Biochemist: The target is a cation transporter from Halomonadaceae, possibly just one domain of it: MELQQLRRAVREQADLEIHVVRHTGSQLYQVECLPTDGESQLLRRSGKPKLYRSLDAAEDDLRQAGVHRAWLVHQVPNDEVVGRPPNYHHPLTSRIPLSF

The starting nanobody, numbered sequentially along the chain, is: EVQLQASGGGFVQPGGSLRLSCAASGYIGSIYSIGWFRQAPGKEREFVSAIRLSEPERTYYADSVKGRFTISRDNSKNTVYLQMNSLRAEDTATYYCAPTLLPGLYRAEESYSYWGQGTQVTVSS

Predicted structure:
Amino acid sequence: MELQQLRRAVREQADLEIHVVRHTGSQLYQVECLPTDGESQLLRRSGKPKLYRSLDAAEDDLRQAGVHRAWLVHQVPNDEVVGRPPNYHHPLTSRIPLSF
Amino acid sequence: EVQLQASGGGFVQPGGSLRLSCAASGYIGSIYSIGWFRQAPGKEREFVSAIRLSEPERTYYADSVKGRFTISRDNSKNTVYLQMNSLRAEDTATYYCAPTLLPGLYRAEESYSYWGQGTQVTVSS
């Protein structure tokens, strides 16, 4: 989904869910758009996934498109290859509500 | 390093069913999604199905398997399954599972890393 298309999508889809996903290790962010029906899409600029260097930069683009609430999503950072006890629960991601 | 183990392959008649498993050994952090791909001899590896593991969970299917295959995850988050029903001769392939670390490119083979051993599925009478 191109950034210009996001404004229309936000107006037309009241239940469009927006996730700001923080990359593990690189401090970069991407925006994933999740409609209730259909496939999720990355926010793009000129055909390429748009990468943001800060949360503020992502929120600025989203605010201009009429988005004021989203989820900040990040991976649990752990790259050790060590056996764990059986039945260990470990969250794959976590979500923090954003308002801006 | 994440390692994923695909298993559950075998021989089955046309119209039959198999359930493949994809289990992470050890630590499973940094995984955004898990995808299934398959490769028949002499062909390129092709997308089969993927599951987005972040909330909300979402599933994706190649057109050739929609309605016949179902991807799911168990409650422990350690295992992803591919239920394959109504199998056909053209489903014969080595099936691979692999993780992504990035969102939104669930169908693209290049988004996946740490390819493990595959499991053979053979559909023949």
């Amino acid at each position: 989904m191109e950034l210009q298309q996001l404004r229309r999508a936000v107006r037309e889809q009241a239940d469009l869910e927006i996730h700001v996903v923080r990359h593990t290790g690189s401090q970069l962010y991407q925006v994933e758009c999740l409609p209730t029906d259909g496939e999720s899409q990355l926010l793009r600029r000129s055909g390429k996934p748009k990468l943001y260097r800060s949360l503020d930069a992502a929120e600025d683009d989203l605010r201009q498109a009429g988005v004021h609430r989203a989820w900040l999503v990040h991976q649990v950072p752990n790259d050790e290859v060590v056996g764990r006890p059986p039945n260990y629960h470990h969250p794959l991601t976590s979500r923090i509500p954003l308002s801006f | 390093e994440v390692q994923l183990q695909a298993s559950g392959g075998g021989f089955v008649q046309p119209g039959g069913s198999l359930r493949l498993s994809c289990a992470a050994s050890g630590y499973i952090g940094s995984i955004y999604s898990i995808g299934w791909f398959r490769q028949a001899p002499g062909k390129e590896r092709e997308f089969v199905s993927a599951i987005r593991l972040s909330e909300p969970e979402r599933t994706y299917y190649a057109d050739s398997v929609k309605g016949r295959f179902t991807i799911s995850r168990d409650n422990s988050k350690n295992t992803v399954y591919l239920q394959m029903n109504s199998l056909r001769a053209e489903d014969t392939a080595t099936y691979y599972c692999a993780p992504t670390l990035l969102p939104g490119l669930y169908r693209a083979e290049e988004s996946y890393s740490y390819w493990g051993q595959g499991t053979q599925v053979t559909v023949s009478s």

Structural biologist: All structures and outcomes here come from computation, not experiment.

Biochemist: I'm worried that leucine in place of the binder's Tyr32 might wreck predicted binding. Should I be?

Structural biologist: Yes, binding is predicted to worsen greatly. This CDR1 tyrosine rests against target Val21 and Glu32 and hydrogen-bonds to the glutamate. Leucine has neither ring nor hydroxyl, which may be why no reliable pose emerges.

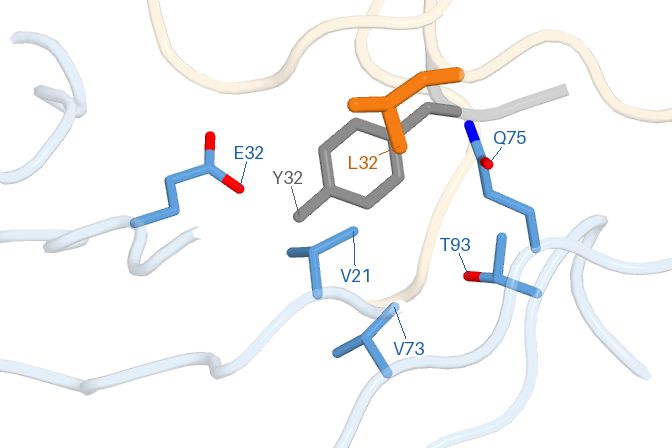
Leucine in place of Tyr32 near target Val21 and Glu32, with the old side chain gray, the new orange and target residues blue. The close-ups each come from a single predicted structure, whose polar contacts are dashed; the text goes by what most predictions agree on, which may be fewer bonds.

Biochemist: Does the mutant with tyrosine in place of Leu102 lose affinity in the model?

Structural biologist: No, it gains predicted affinity and becomes the baseline. Both CDR3 side chains lie against target His23, but an aromatic ring plausibly suits that histidine better. The pose shifts, and binder Pro103 leaves target Leu42.

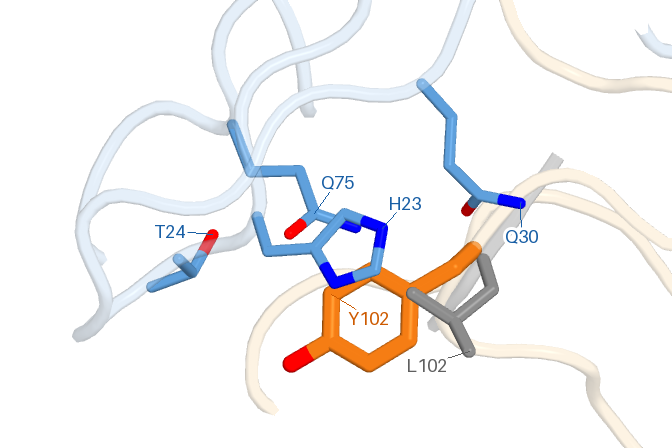
Tyrosine in place of Leu102, near target His23 and Thr24.

Biochemist: Is it predicted to bind worse with tryptophan in place of Gly29, alanine in place of Ser30 and threonine in place of Ser54?

Structural biologist: Yes, worse in the model. Tryptophan reaches target Pro77 and Tyr88, which glycine did not, but alanine only grazes target Gln75, and threonine trades serine's hydrogen bond to target Thr93 for packing. The binder shifts, making new bonds elsewhere but loosening its packing on target Glu32. No single replacement can be blamed.

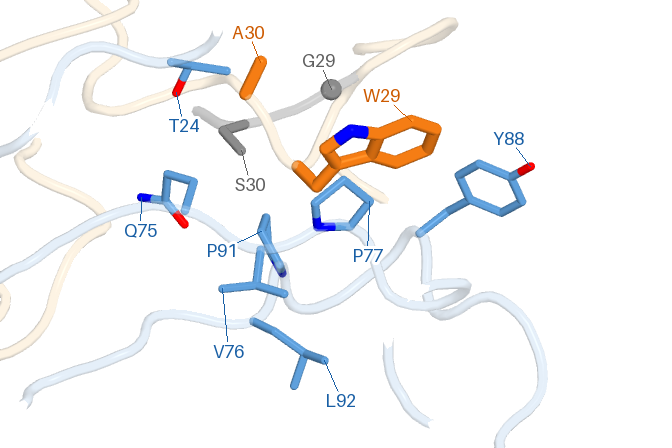
Tryptophan in place of Gly29 and alanine in place of Ser30, near target Gln75, Pro77 and Tyr88.

Biochemist: Do serine in place of Gly26, tryptophan in place of Gly29 and serine in place of Gly104 weaken or strengthen the modelled grip?

Structural biologist: They weaken the predicted grip sharply, leaving no trustworthy pose. Of these glycines, only Gly104 even brushes the target, at Leu42, so the contacts don't explain it.

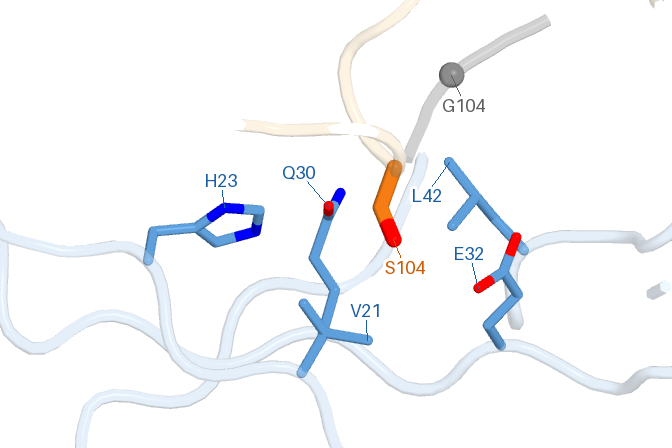
Serine in place of Gly104, near target Gln30 and Leu42.

Biochemist: Is computed binding better with lysine in place of Arg52, aspartate in place of Leu101, leucine in place of Tyr102 and glycine in place of Pro103?

Structural biologist: No, it's predicted to be far worse, with no dependable pose. In CDR2, Arg52 hydrogen-bonds to target His19 and salt-bridges target Glu32; lysine keeps the charge but may not span both. Glycine also removes proline's packing against target Val21 and Glu32. Either could matter, as could the other two replacements.

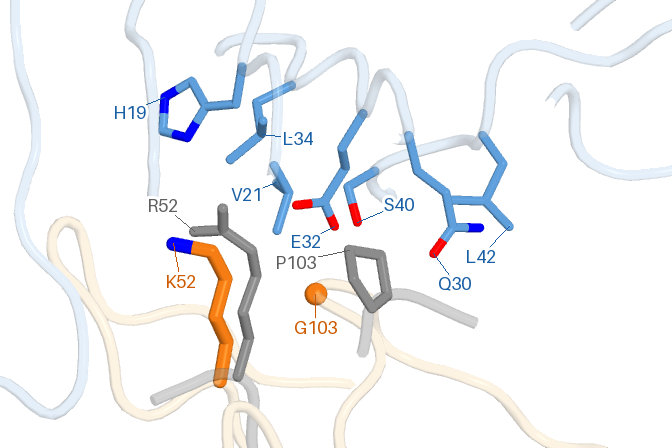
Lysine in place of Arg52 and glycine in place of Pro103, overlaid on the baseline pose near target His19, Val21 and Glu32.

Biochemist: Should I worry about tryptophan in place of Arg52, leucine in place of Tyr106 and tyrosine in place of Arg107?

Structural biologist: Yes, modelled binding collapses, and the pose is uncertain. The arginines pair with target Glu32 and Glu39, and Tyr106 hydrogen-bonds to that same Glu32. Removing two positive charges facing acidic residues is a likely cause.

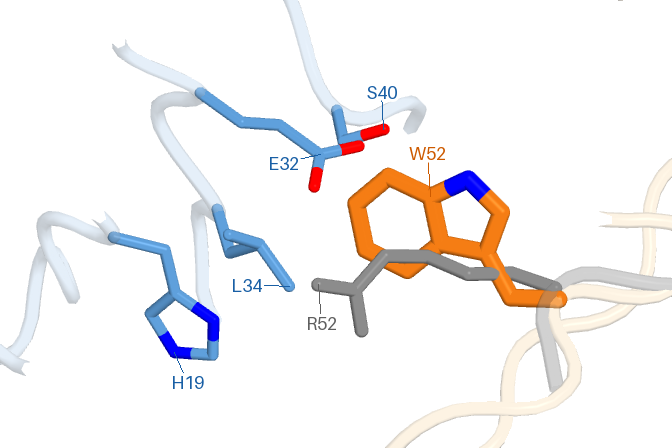
Tryptophan in place of Arg52, overlaid on the baseline pose near target His19, Glu32 and Leu34.

Biochemist: Is expected affinity lost with threonine in place of Tyr27, alanine in place of Ile31, phenylalanine in place of Leu105 and phenylalanine in place of Tyr106?

Structural biologist: Yes, much predicted affinity is lost, and no convincing pose forms. Phenylalanine cannot make Tyr106's hydrogen bond to target Glu32. The other three positions touch the target little or not at all, so the cause remains open.

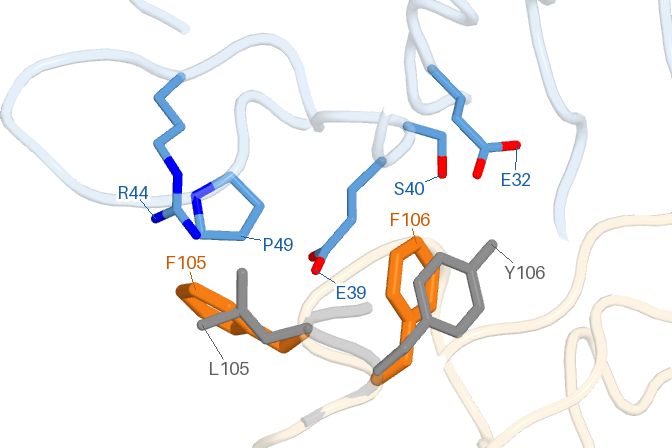
Phenylalanine in place of both Leu105 and Tyr106, overlaid on the baseline pose near target Glu32 and Arg44.

Biochemist: Is it predicted to bind worse with serine in place of Gly26, tryptophan in place of Gly29, arginine in place of Leu101 and asparagine in place of Leu105?

Structural biologist: No, it's expected to bind better, and all four enter the baseline. The pose shifts, bringing the binder's framework Asn78 against target His89 and His90. Tryptophan skims target Pro77 and Pro91, while position 101 exchanges a backbone hydrogen bond to target Gln75 for a faint touch on target Thr24. Ser26 and Asn105 make no steady contact. These light contacts don't single out a cause.

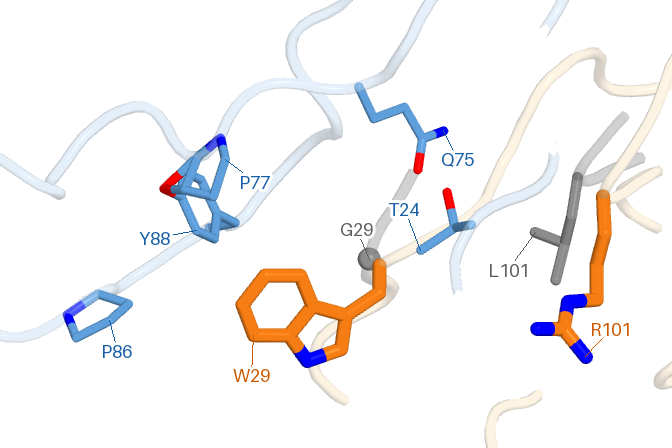
Tryptophan in place of Gly29 and arginine in place of Leu101, near target Thr24, Gln75 and Pro77.

Biochemist: Does glutamine in place of Pro103 weaken or strengthen the predicted grip?

Structural biologist: It weakens the computed grip severely, and the binder has no clear placement. Proline sits against target Val21 and Glu32 and restricts the CDR3 backbone. A longer, flexible, polar side chain probably loses both the fit and the rigidity.

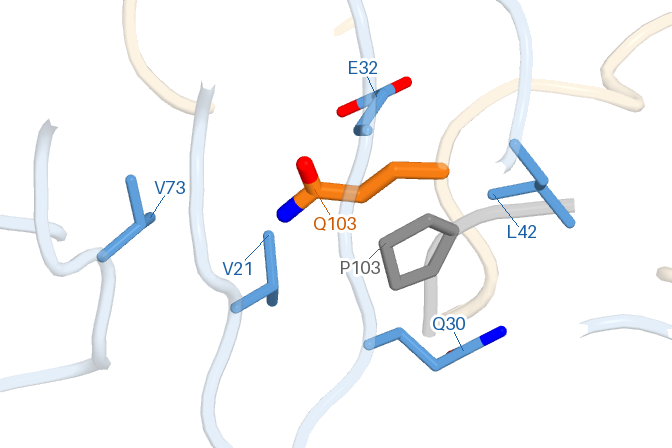
Glutamine in place of Pro103, overlaid on the baseline pose near target Val21, Gln30 and Glu32.

Biochemist: Is predicted binding better with leucine in place of Ile28, serine in place of Gly104 and glycine in place of Ser111, or not?

Structural biologist: Better, the model says, and this becomes the baseline. The replaced positions hardly touch the target before or after. However, binder Pro103 gains packing and a backbone hydrogen bond with target Gln30, while binder Asn78 leaves the two histidines. The benefit may come indirectly, through loop shape.

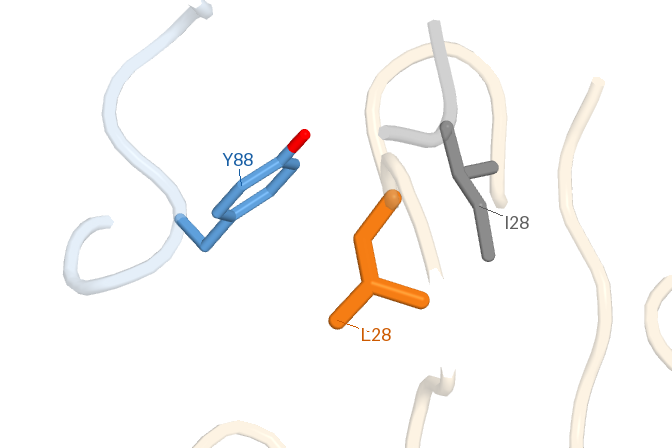
Leucine in place of Ile28, near target Tyr88.

Biochemist: Might leucine in place of Ser30, isoleucine in place of Arg58 and phenylalanine in place of Tyr106 wreck modelled binding?

Structural biologist: Yes, predicted binding falls steeply, with no credible pose. Ser30 hydrogen-bonds to target Gln75, Arg58 to the backbone of target Pro35 and Gly38, and Tyr106 to target Glu32. None of the new side chains can hydrogen-bond, though which loss matters is unresolved.

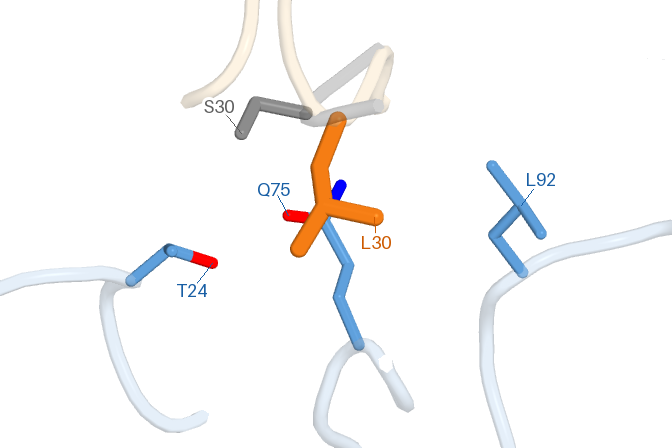
Leucine in place of Ser30, overlaid on the baseline pose near target Thr24 and Gln75.

Biochemist: Does the mutant with histidine in place of Ser30, leucine in place of Pro56 and isoleucine in place of Arg58 lose computed affinity?

Structural biologist: Yes, a great deal by prediction, and its pose is again unreliable. Pro56 and Arg58 both lean on target Leu34, and isoleucine lacks arginine's reach and its hydrogen-bond donors for the target backbone. Both mutants with Ile58 fare badly, which is suggestive, but neither isolates it.

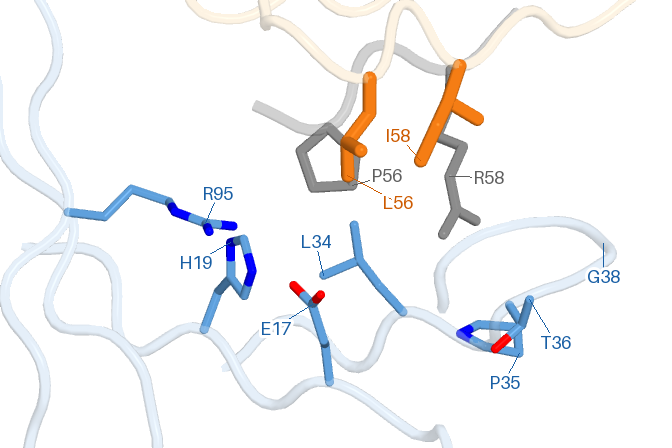
Isoleucine in place of Arg58 and leucine in place of Pro56, overlaid on the baseline pose near target Leu34, Pro35 and Gly38.

Biochemist: Is the mutant with leucine in place of Trp29 expected to bind worse?

Structural biologist: Yes, far worse in the prediction, with no settled pose. In this baseline, Trp29 lies against target Pro77 and Asn78, and its backbone hydrogen-bonds to target Gln75. Leucine is hydrophobic too, so the broad, flat ring seems to be what counts.

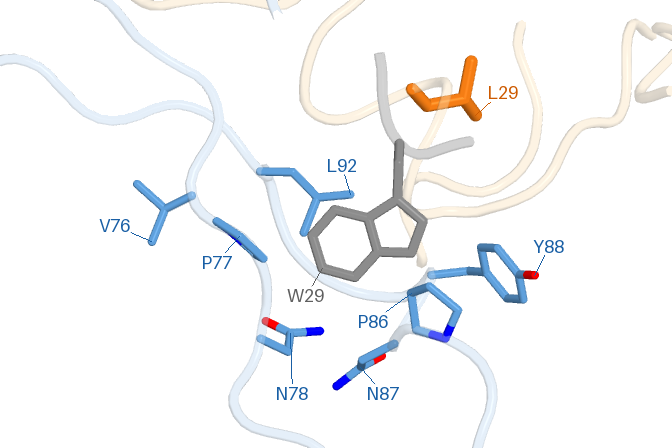
Leucine in place of Trp29, overlaid on the baseline pose near target Pro77, Asn78 and Tyr88.

Biochemist: Do tyrosine in place of Trp29, phenylalanine in place of Arg52, asparagine in place of Ser54 and valine in place of Ser104 weaken or strengthen the expected grip?

Structural biologist: They weaken the modelled grip greatly, and no pose is convincing. Tyrosine offers target Pro77 a smaller ring, and phenylalanine cannot reproduce arginine's bonds to target His19 and Glu32. Both serines make only light contact. With Arg52 also gone, we can't tell whether tyrosine suffices at 29.

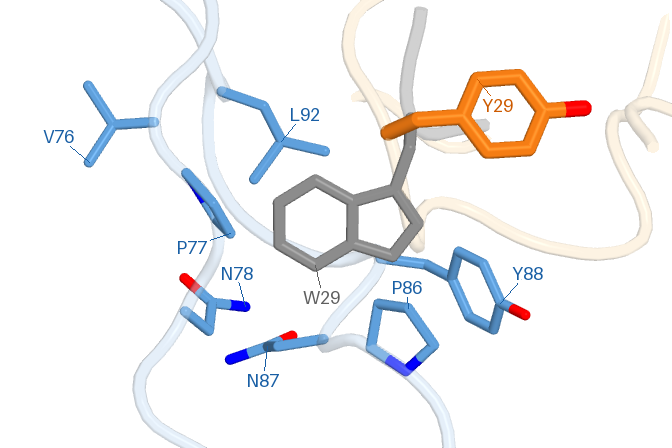
Tyrosine in place of Trp29, overlaid on the baseline pose near target Pro77, Asn78 and Tyr88.

Biochemist: Is modelled binding better with serine in place of Tyr106?

Structural biologist: Not better; it's predicted to be about the same, so the baseline stays. The hydrogen bond to target Glu32 disappears, but binder Tyr32 gains packing there and binder Tyr60 bonds to the backbone of target Ser40, while binder Arg58 leaves target Leu34. Tyr106's bond appears dispensable, so its loss alone is a poor explanation for the earlier setbacks.

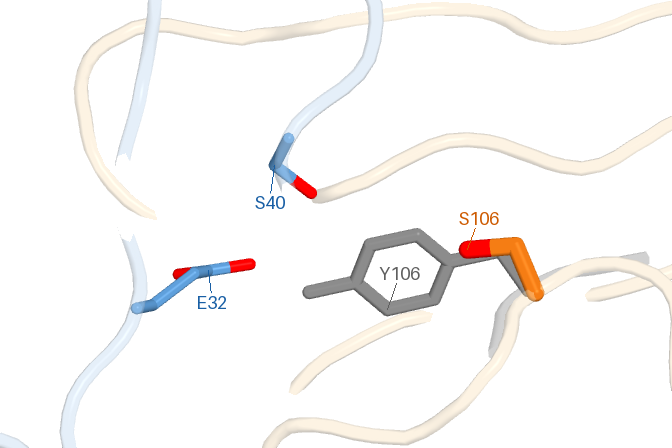
Serine in place of Tyr106, near target Glu32 and Ser40.

Biochemist: Should I worry about asparagine in place of Arg101, leucine in place of Tyr102 and lysine in place of Arg107?

Structural biologist: Yes, binding is expected to worsen greatly. Lysine keeps the salt bridge to target Glu39, and position 101 stays marginal. Leucine still meets target His23 but lacks tyrosine's hydrogen bond to the backbone of target Thr24. That fits the earlier gain from tyrosine, although the other replacements may contribute.

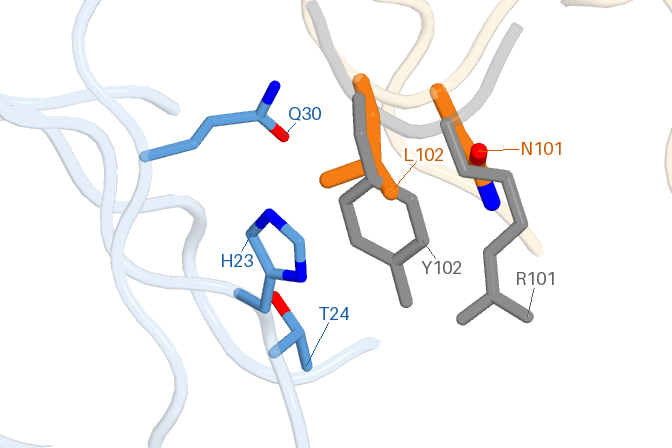
Leucine in place of Tyr102 and asparagine in place of Arg101, near target His23 and Thr24.

Biochemist: Is computed affinity lost with asparagine in place of Ser26, glutamine in place of Tyr27, alanine in place of Leu28 and leucine in place of Ser104?

Structural biologist: Yes, predicted affinity drops sharply. Tyr27's ring rests on target Pro85 and Pro86, whereas glutamine merely grazes target Asn87. The other positions make faint contact at most. The pose shifts and binder Pro103 stops packing against target Gln30, so losses in both loops may contribute.

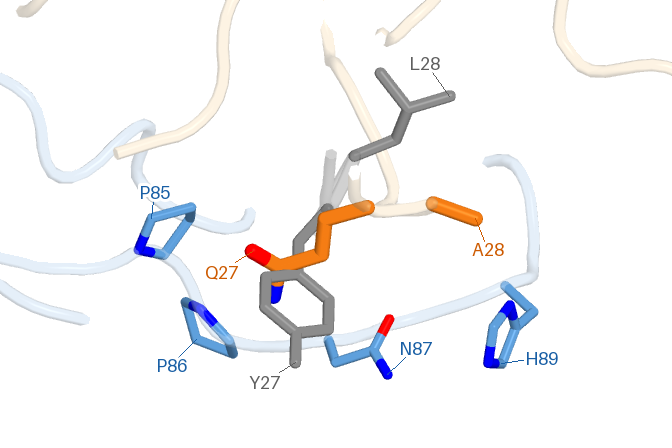
Glutamine in place of Tyr27 and alanine in place of Leu28, with the old binder overlaid on the new pose near target Pro85, Pro86 and Asn87.

Biochemist: Is it predicted to bind worse with tyrosine in place of Ser30?

Structural biologist: No, about equally well in the model, and the baseline stays. Serine's hydrogen bond to target Gln75 gives way to packing against target Thr24, apparently an even trade.

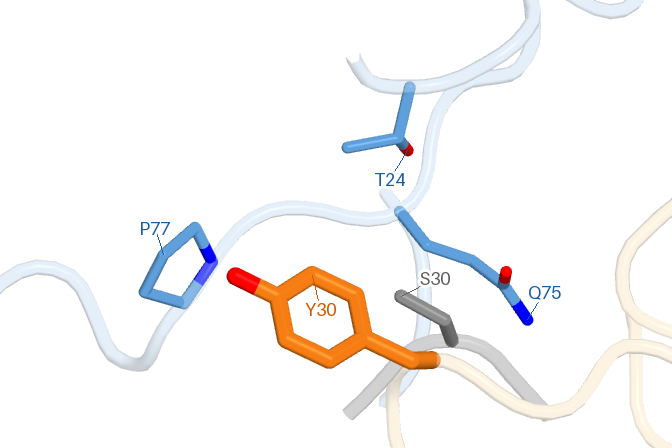
Tyrosine in place of Ser30, near target Thr24 and Gln75.

Biochemist: Which design comes out best?

Structural biologist: The baseline carrying Ser26, Leu28, Trp29, Arg101, Tyr102, Ser104, Asn105 and Gly111. It is predicted to bind far better than the start, with a confidently modelled interface: EVQLQASGGGFVQPGGSLRLSCAASSYLWSIYSIGWFRQAPGKEREFVSAIRLSEPERTYYADSVKGRFTISRDNSKNTVYLQMNSLRAEDTATYYCAPTRYPSNYRAEEGYSYWGQGTQVTVSS

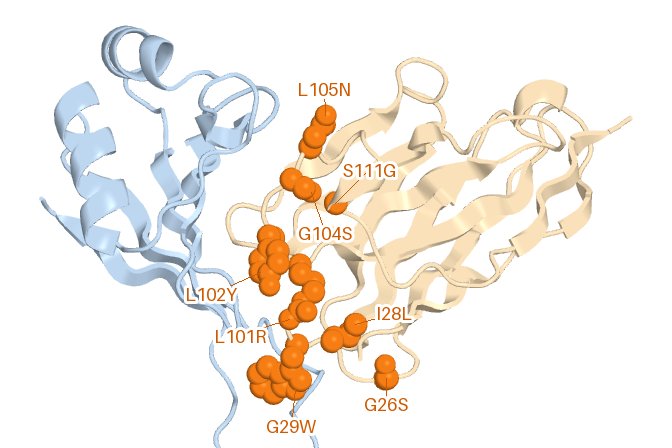
The final complex, with the target pale blue, the binder pale orange and side chains that differ from the start as orange spheres.

Biochemist: What does this target want from a binder?

Structural biologist: The predictions favor aromatic rings and a well-shaped CDR3. Single replacements support Tyr32 at target Val21 and Glu32, Trp29 at target Pro77 and Asn78, Tyr102 at target His23, and compact, rigid Pro103 at target Val21, Gln30 and Glu32.

Evidence from combined replacements is less certain. It favors Arg52 between target His19 and Glu32, Pro56 and Arg58 at target Leu34 and the nearby backbone, Tyr27 on target Pro85 and Pro86, and a positive charge at 107 facing target Glu39.

Binder positions 30 and 106 each accept serine or tyrosine. The predictions argue against leucine at 29, 32 or 102, glutamine at 103 and, more tentatively, removing the arginines at 52 and 58.